Target, a bacterial DUF4359 domain-containing protein: MLAIALGGLVLAATAAEASSPDAWAKHEKEVISSCLKTSGLRNAQPVGKIVNFADDVGYDALLVRGNYPQAQMNNQVGQSLCLFNRKTRKAYTSEANQLKQPSTQSSQR

Starting antibody Fv, with heavy (HC) and light (LC) variable domains each numbered sequentially: VH: QVQLVQSGAEVKKPGASVKVSCKASGYNFIIYLINWVRQAPGQGLEWMGWIFSYSGRTNYAQKVQGRVTMTADTSTSTAYMDLRSLRSDDTAVYYCARIDLSDVSDDDDDDDVWGQGTTVTVSS VL: DIVMTQTPLSLSVTPGQPASISCKSSQSLVDGSGNTELYWYLQKPGQPPQLLIYEASNRASGVPDRFSGSGSGTDFTLKISRVEAEDVGIYYCMQTLQAPYTFGQGTKVEIK

Predicted structure:
């Protein structure tokens, strides 16, 4: 995949690479694996589909759900939003409840 | 500890279907592909396709396209391969395998894992 | 399809002697990240294939250091520095650069 060394700029690795089912699967696996690991949640699993931002933003987003690992949390469920930087290939997570919708009834799921 | 355990041997007649199961344990099933590879008696290895457990996406070898369906049940960590319209040249041992597409050399979770194989015999 | 060609197809070796197996691909196996998508497997009699070498040159976990892989691009070699009785079986190279994933024909290694 490549991504790589792509000079920079325009390049999303190249359009040709994105057309391969295998390249897409490798990318998705990397995003999910990085996000689950970075979340620090036990039994972490992805929630829903990866959201791909345009190349000029350069991030993929994924919700992650698992259990808090601290014993005093009594295996409570936690949910985090993960951002995966396609260029540096690093993931960053934050608790998803900080993304509340401003409505009286809606909940996100 | 990481293992793939397959369903037992099958004997089928031409025109029938077979569904082989592959139960995973010891790793996070959702983030890996499961490949299916077969080996006819006395022959080499032939890749049939993969399924990505996360998305349910598949990629099938052209030779079996139209006759094969691969599925994954994440709640039971089990992959399935359903091969239809069986012919005598489908007689083979069928393997499921976690073949890692990433090249992480220092992560033990990325080593290959192969099932024990399922013998499918197609005869009149 | 990427064609994988192994030579020799059969190899009879005196115990303790080296063995060398060649695998040539019909196109480069280097992916966009610079990784080489070439694997070596051993299939012992009556067993599923087991991974020996991943990405051309890295030994899989638990594989003895008498096994080594080398090469890049289209030409690859598996070497066994001293063949032991437990090494008998059929060796396959496999590419995963693009579907359909393809194997070499296999090299049967026997002890003289």
């Amino acid at each position: 995949m490549l991504a790589i060394a792509l000079g920079g700029l325009v390049l999303a690795a190249t359009a040709a690479e994105a057309s391969s089912p295998d390249a897409w699967a490798k990318h998705e696996k990397e995003v999910i694996s990085s996000c689950l690991k970075t979340s620090g949640l036990r039994n972490a699993q992805p929630v829903g589909k990866i959201v791909n931002f345009a190349d000029d933003v350069g991030y993929d987003a994924l919700l992650v759900r698992g259990n808090y690992p601290q014993a005093q949390m009594n295996n409570q469920v936690g949910q985090s939003l993960c951002l995966f930087n396609r260029k540096t290939r690093k993931a960053y997570t934050s608790e998803a409840n900080q993304l509340k919708q401003p409505s009286t009834q809606s909940s996100q799921r | 500890q990481v293992q793939l355990v397959q369903s037992g041997a099958e004997v089928k007649k031409p025109g029938a279907s077979v569904k082989v199961s592959c139960k995973a344990s010891g790793y996070n099933f959702i983030i890996y592909l499961i490949n299916w590879v077969r080996q006819a008696p006395g022959q080499g290895l032939e890749w049939m396709g993969w399924i990505f457990s996360y998305s349910g996406r598949t990629n099938y070898a052209q030779k079996v396209q139209g006759r094969v369906t691969m599925t994954a049940d994440t709640s039971t960590s089990t992959a399935y391969m359903d091969l239809r319209s069986l012919r005598s040249d489908d007689t083979a041992v069928y393997y499921c395998a976690r073949i890692d597409l990433s090249d992480v050399s220092d992560d033990d979770d990325d080593d290959d894992v192969w099932g024990q194989g399922t013998t499918v015999t197609v005869s009149s | 399809d990427i064609v994988m060609t192994q030579t020799p197809l059969s190899l009879s070796v005196t115990p303790g002697q080296p063995a060398s197996i060649s695998c040539k691909s019909s196109q480069s196996l280097v992916d966009g990240s610079g990784n080489t998508e070439l694997y070596w497997y051993l299939q012992k009699p009556g067993q599923p294939p087991q991974l020996l070498i991943y990405e051309a040159s890295n030994r899989a976990s638990g594989v003895p250091d008498r096994f080594s892989g080398s090469g890049s691009g289209t030409d690859f070699t598996l070497k066994i520095s001293r063949v032991e009785a437990e090494d008998v079986g059929i060796y396959y190279c496999m590419q995963t650069l693009q579907a359909p994933y393809t194997f070499g024909q296999g090299t049967k290694v026997e002890i003289k």

Nothing was measured in the lab, so every structure and every effect described here is a computed prediction.

## Mutant 1: HC 32

Mutating HC tyrosine 32 to histidine, in CDR-H1, raised predicted affinity. The tyrosine had packed against target Lys29, whereas the smaller histidine hydrogen-bonded to it, as an unprotonated ring nitrogen can. HC Val104 also settled against target Lys29 and Glu30, and HC Arg57 against target Trp24, so the benefit may have come partly from a closer fit nearby. This mutant became the parent sequence.

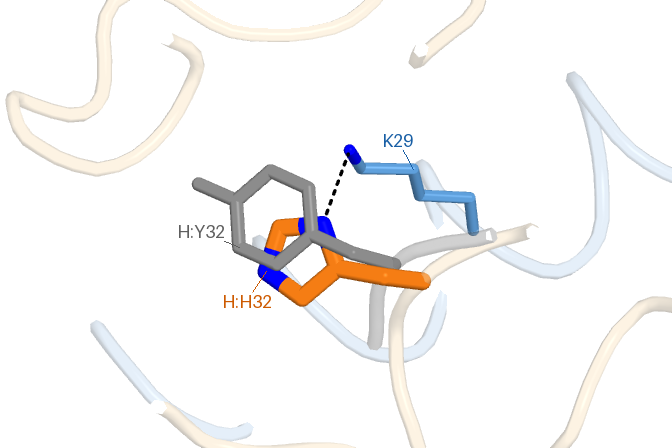
HC tyrosine 32 to histidine beside target Lys29, with the old side chain gray, the new one orange and the target blue. Here and below, any dashes link polar atoms that lie close in one sampled model; only those that persist from model to model count as bonds in the text.

## Mutant 2: HC 54, 57 and 100

HC tyrosine 54 to isoleucine and arginine 57 to isoleucine in CDR-H2, with aspartate 100 to serine in CDR-H3, ranked far lower. No reliable binding arrangement emerged. In the parent sequence, HC Tyr54 had lain against target Ile32, Pro46 and Ile50 and hydrogen-bonded to the backbone of Gly48 and Ile50. HC Arg57 had packed against target Trp24 and formed a salt bridge with Glu28, while HC Asp100 paired with target Lys29. The replacements could supply neither the charges nor the tyrosine hydroxyl, but their individual costs could not be separated.

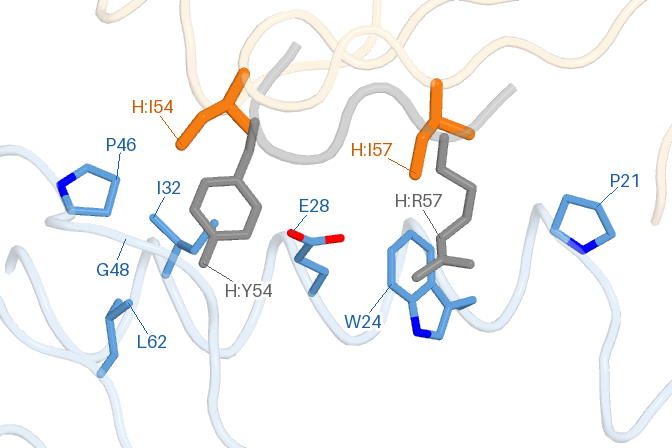
HC tyrosine 54 and arginine 57, each to isoleucine, with target Trp24, Glu28, Ile32, Pro46 and Gly48.

## Mutant 3: HC 28

HC asparagine 28 to glycine, in CDR-H1, was computed to be unfavorable. With no side chain, the position lost its hydrogen bond to target Gln45. The bonds from HC His32, HC Asn59 and LC Glu37 to the target also disappeared, and new ones from LC Ser33 and Thr96 evidently did not compensate. The asparagine may have helped hold the wider interface in place.

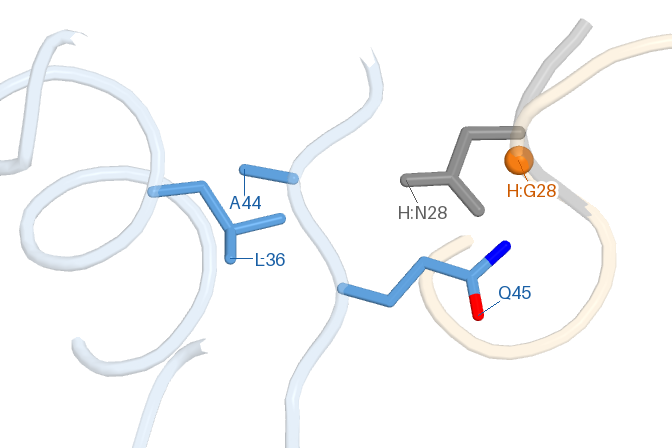
HC asparagine 28 to glycine, near target Leu36, Ala44 and Gln45.

## Mutant 4: LC 36

Predicted affinity held steady with LC threonine 36 to asparagine, in CDR-L1. Neither residue made a lasting contact with the target, so exchanging one small polar group for another probably had little to act on. HC Val104 stopped packing against target Lys29, at no evident cost.

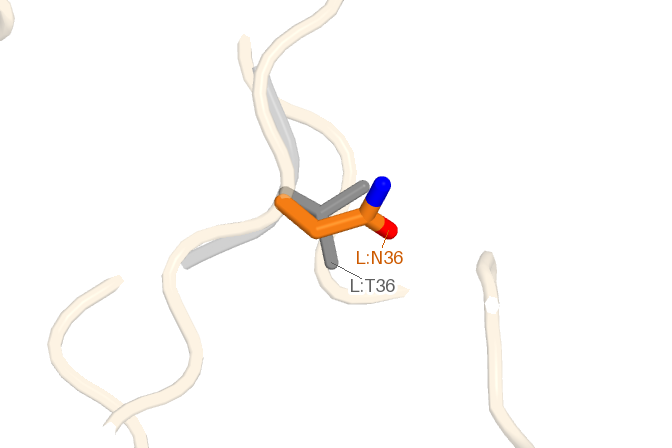
LC threonine 36 to asparagine, with the old binder overlaid on the new pose and no target residue close enough to draw.

## Mutant 5: HC 107

HC aspartate 107 to tyrosine, in CDR-H3, ranked level with the parent sequence. A salt bridge to target Lys37 gave way to packing against the same residue. Lysine offers both a charged tip and a hydrocarbon stem, and the two ways of engaging it seemed about equally useful here.

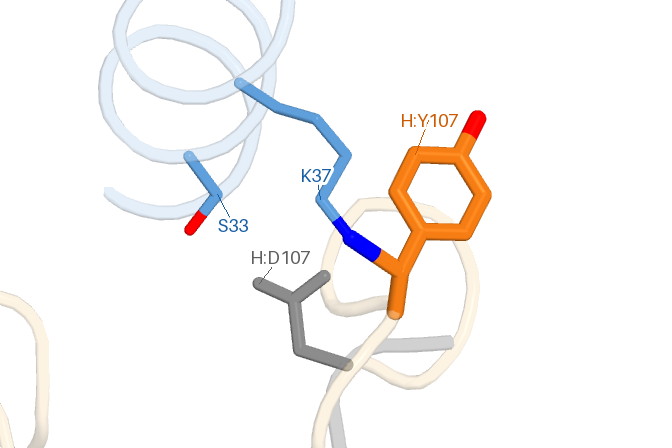
HC aspartate 107 to tyrosine, with target Ser33 and Lys37.

## Mutant 6: HC 55

With HC serine 55 to leucine in CDR-H2, the antibody was expected to be a weaker binder. The serine had only grazed target Glu28 and Lys49. Leucine packed against Lys49, but HC Arg57 lost its contact with target Trp24, and HC Val104 its contact with target Lys29. A bulky nonpolar group may have fitted poorly between the charged residues and disturbed its neighbors.

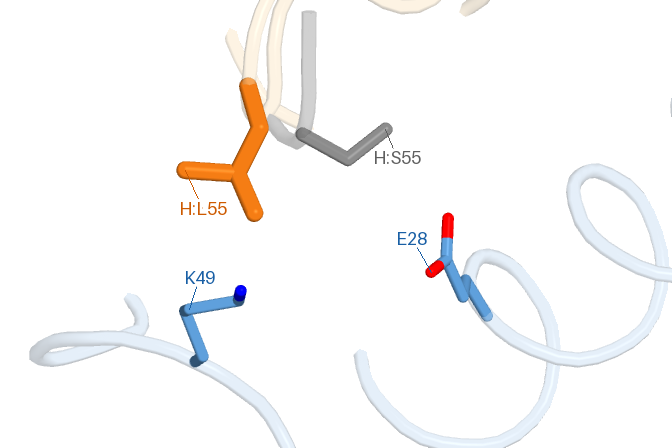
HC serine 55 to leucine, with target Glu28 and Lys49.

## Mutant 7: HC 57, 59 and 100

Predicted affinity fell when HC arginine 57 to isoleucine and asparagine 59 to alanine, in CDR-H2, were combined with aspartate 100 to arginine in CDR-H3. The salt bridges to target Glu28 and Lys29 and the hydrogen bond from HC Asn59 to target Asp22 all vanished. HC Ile57 and Ala59 only brushed the surface, and HC Arg100, now sharing the lysine's charge, found no stable partner. HC Leu101 gained packing on target Lys29.

Mutant 2 had lost the same salt bridges and fared worse. That hinted at a role for HC Tyr54, although the two mutants differed in other ways too.

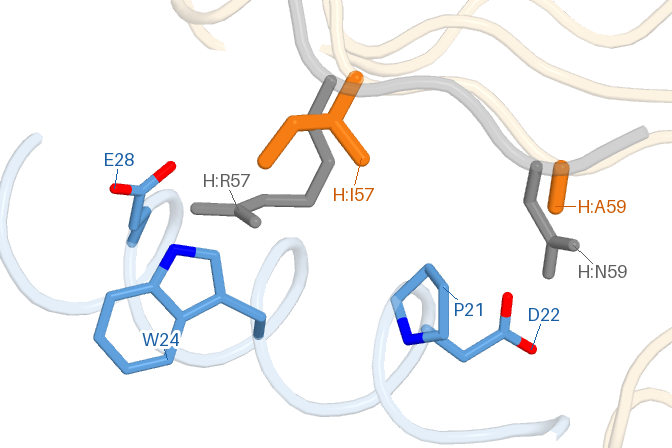
HC arginine 57 to isoleucine and asparagine 59 to alanine, with target Pro21, Asp22, Trp24 and Glu28.

## Mutant 8: LC 98

LC glutamine 98 to proline, in CDR-L3, was computed to be neutral. Both residues made only glancing contact with target Asp22, and the loop apparently tolerated proline's rigid backbone. Elsewhere, HC His32 switched from hydrogen bonding with target Lys29 to packing against it, suggesting that this particular bond was dispensable.

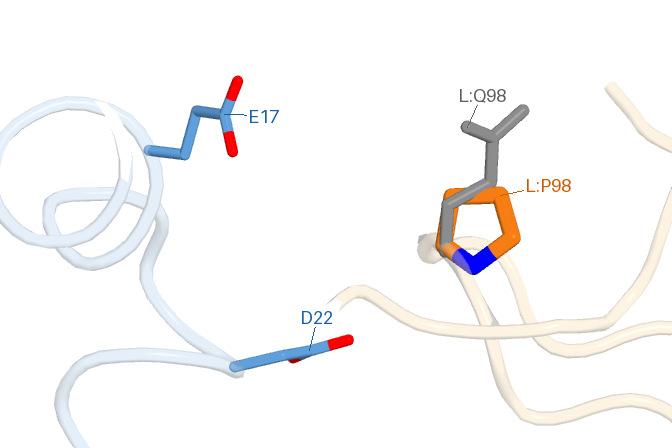
LC glutamine 98 to proline, with target Glu17 and Asp22.

## Mutant 9: HC 104

The ranking hardly moved for HC valine 104 to arginine, in CDR-H3. Valine had rested against target Lys26, Lys29 and Glu30, while arginine kept no consistent contact. The long, charged side chain may simply have turned toward solvent, and the valine's packing seemed to count for little in this parent sequence.

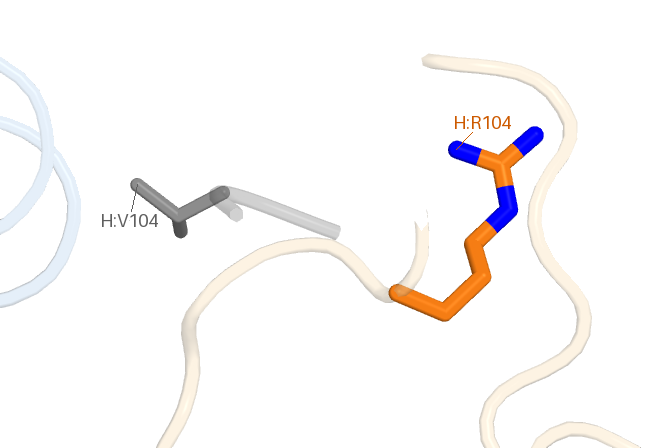
HC valine 104 to arginine, with the old binder overlaid on the new pose and no target residue within drawing range.

## Mutant 10: HC 103

HC aspartate 103 to tyrosine, in CDR-H3, left predicted affinity about the same. The aspartate had packed against target Lys26 without forming a salt bridge, and the tyrosine had no lasting partner. HC Val104 also stopped packing on target Lys29 and Glu30, again suggesting that these contacts were loosely held.

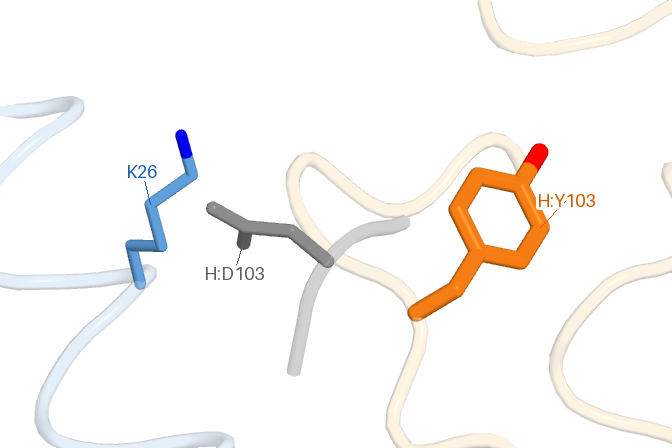
HC aspartate 103 to tyrosine, near target Lys26.

## Mutant 11: HC 59

The mutation of HC asparagine 59 to tryptophan, in CDR-H2, ranked worse. The indole packed against target Pro21 and Asp22 but lost the asparagine's hydrogen bond to Asp22. The antibody shifted on the target, forming new hydrogen bonds elsewhere while losing others, along with the salt bridge between LC Glu37 and target Lys26. Since alanine in mutant 7 had also lost the Asp22 bond, the site appeared to prefer a modestly sized hydrogen-bond donor.

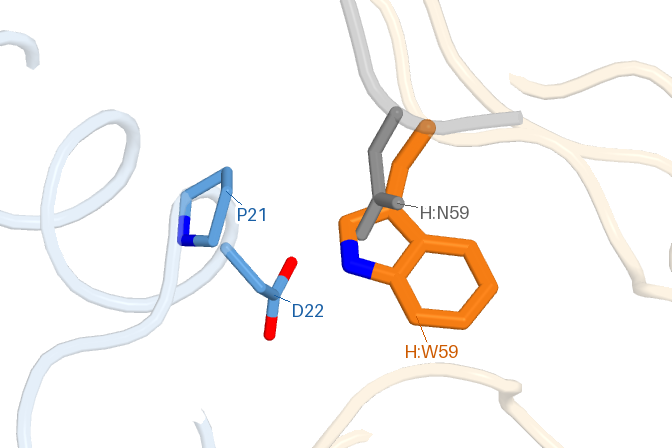
HC asparagine 59 to tryptophan, with target Pro21 and Asp22.

## Mutant 12: HC 103

HC aspartate 103 to arginine ranked higher. The position gave up its packing on target Lys26, and the arginine made no persistent contact of its own. Its CDR-H3 neighbors gained instead: HC Ser102 formed a backbone hydrogen bond with target Lys29, and HC Val104 reached target Ser33. HC His32 lost its bond to target Lys29.

Tyrosine had also removed the negative charge, without benefit, so that alone was an unlikely explanation. Arginine may have favored a different shape for this aspartate-rich loop, though the contacts did not establish this. The mutant was carried forward as the parent sequence.

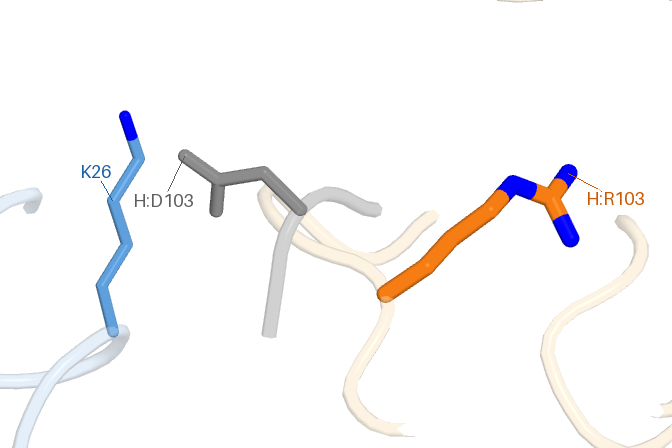
HC aspartate 103 to arginine, near target Lys26.

## Mutant 13: HC 28, 30 and 59

Together, HC asparagine 28 to glutamine and isoleucine 30 to tryptophan in CDR-H1, and asparagine 59 to histidine in CDR-H2, produced no clear change in predicted affinity. HC Gln28 hydrogen-bonded to the backbone of target Ala44 instead of to Gln45, and HC Trp30 took over the packing on target Pro46. HC His59 still lay against target Pro21 and kept the hydrogen bond to Asp22. Each replacement preserved the kind of interaction its predecessor had made, which probably explained the tolerance, although opposing effects could have canceled.

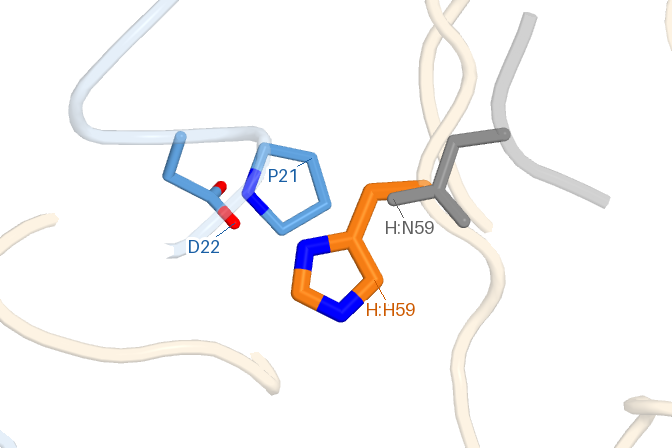
HC asparagine 59 to histidine, with target Pro21 and Asp22.

## Mutant 14: HC 32 and 104, LC 99

HC histidine 32 to tyrosine in CDR-H1, HC valine 104 to glycine in CDR-H3 and LC alanine 99 to threonine in CDR-L3 were jointly computed to be highly unfavorable. The restored tyrosine packed against target Lys29, which the histidine had by then only skimmed. Glycine lost the valine's packing on target Lys29 and Ser33, and LC 99 remained marginal to target Asp22. The hydrogen bond from HC Asn59 to target Asp22 also broke.

Arginine at HC 104 had shed contacts harmlessly in an earlier parent sequence, so lost packing might not have been the whole story. Glycine could have loosened the loop, and the tyrosine reversed an earlier gain, but no single cause was isolated.

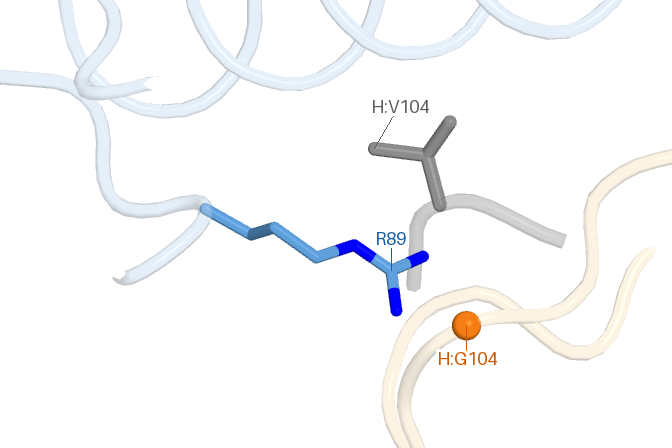
HC valine 104 to glycine, with the old binder overlaid on the new pose and target Arg89 drawn.

## Mutant 15: HC 58

HC threonine 58 to asparagine, in CDR-H2, ranked alongside the parent sequence. Both side chains sat at the fringe of target Pro21, probably too peripheral to matter. Nearby, HC Ser55 gained a hydrogen bond to target Glu28, and HC Arg57 traded packing on target Pro21 for packing on Glu28.

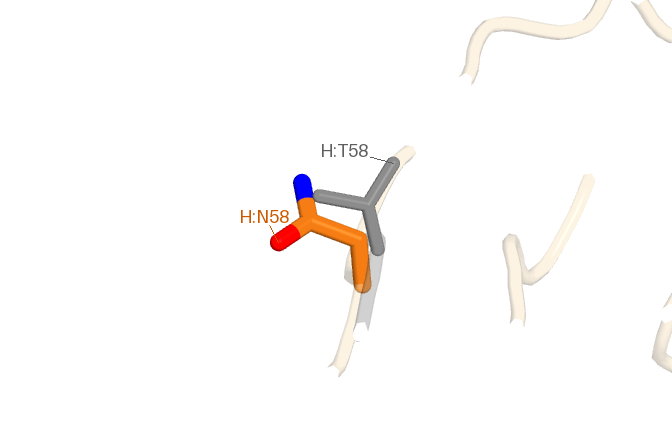
HC threonine 58 to asparagine, with no target residue near enough to show.

## Mutant 16: HC 102 and 105, LC 59

Combining HC serine 102 to phenylalanine and serine 105 to proline, in CDR-H3, with LC arginine 59 to glutamine, in CDR-L2, gave what was expected to be a stronger binder. HC Ser102 had made a backbone hydrogen bond with target Lys29, whereas the phenylalanine lay across target Asp22, Ala25 and Lys26. The alanine and the lysine's stem offered a plausible nonpolar bed for a ring. HC Ile31 also gained packing on target Leu36 and Pro46, while HC Asp100 and Leu101 lost some.

HC 105 and LC 59 had no stable target contact before or after, though proline may have stiffened CDR-H3. Phenylalanine made the most visible difference but was not tested alone. All three mutations entered the parent sequence.

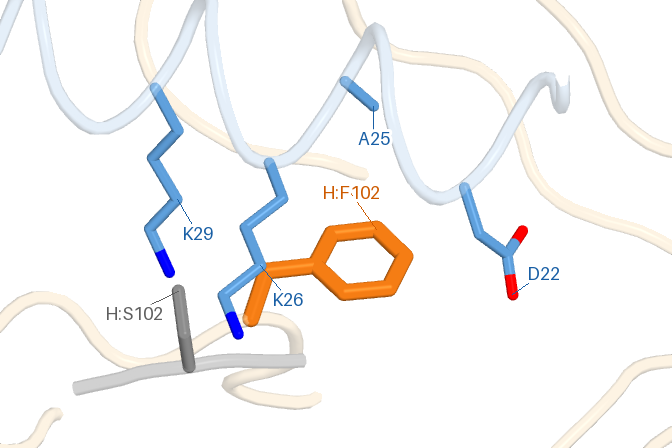
HC serine 102 to phenylalanine, with target Asp22, Ala25, Lys26 and Lys29.

## Mutant 17: LC 33

Predicted affinity was essentially unchanged by LC serine 33 to glutamate, in CDR-L1. The serine had scarcely reached target Lys26, while the glutamate formed salt bridges with both Lys26 and Arg89. Exposed ion pairs often barely repay the cost of displacing water, which may be why they added nothing. The parent sequence was kept.

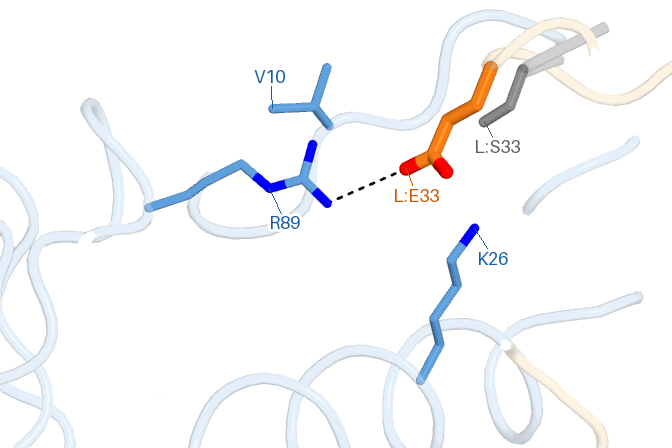
LC serine 33 to glutamate, with target Val10, Lys26 and Arg89.

## The best design and the target's preferences

Mutant 16 was the best design overall, ranking far above the start with a confidently predicted interface. It carried HC His32, Phe102, Arg103 and Pro105, and LC Gln59.

Final sequence: VH: QVQLVQSGAEVKKPGASVKVSCKASGYNFIIHLINWVRQAPGQGLEWMGWIFSYSGRTNYAQKVQGRVTMTADTSTSTAYMDLRSLRSDDTAVYYCARIDLFRVPDDDDDDDVWGQGTTVTVSS VL: DIVMTQTPLSLSVTPGQPASISCKSSQSLVDGSGNTELYWYLQKPGQPPQLLIYEASNQASGVPDRFSGSGSGTDFTLKISRVEAEDVGIYYCMQTLQAPYTFGQGTKVEIK

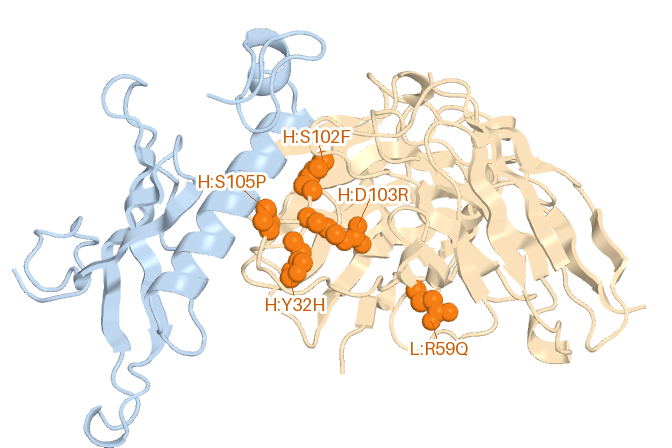
The final complex, with the target pale blue, the binder pale orange and the side chains that differ from the start as orange spheres.

The predictions favored a binder that covered the target's helical face from Pro21 to Lys37 and the loop from Gln45 to Ile50, mostly through the HC. Aromatics suited the helix: HC Trp50, Phe52 and Phe102 surrounded target Ala25. HC Ile30, Ile31 and Tyr54 covered the nonpolar patch around target Ile32 and Pro46, with the tyrosine also bonding to the loop's backbone.

The target's polar groups were best given matching partners. Its Asp22 took hydrogen bonds from HC Trp50, LC Tyr101 and a compact donor at HC 59, either asparagine or histidine. Its Glu28 paired with HC Arg57 and Ser55, its Lys29 with HC Asp100, and its Gln45 or Ala44 with an amide at HC 28. Histidine at HC 32 and arginine at HC 103 were also favored, perhaps indirectly, as neither held a firm contact in the final model.

The predictions argued against glycine at HC 28, leucine at HC 55, tryptophan at HC 59, and combinations that stripped the HC 57 and 100 salt bridges or paired tyrosine at HC 32 with glycine at HC 104. Single mutations at the LC periphery brought no predicted gain, even when they added salt bridges.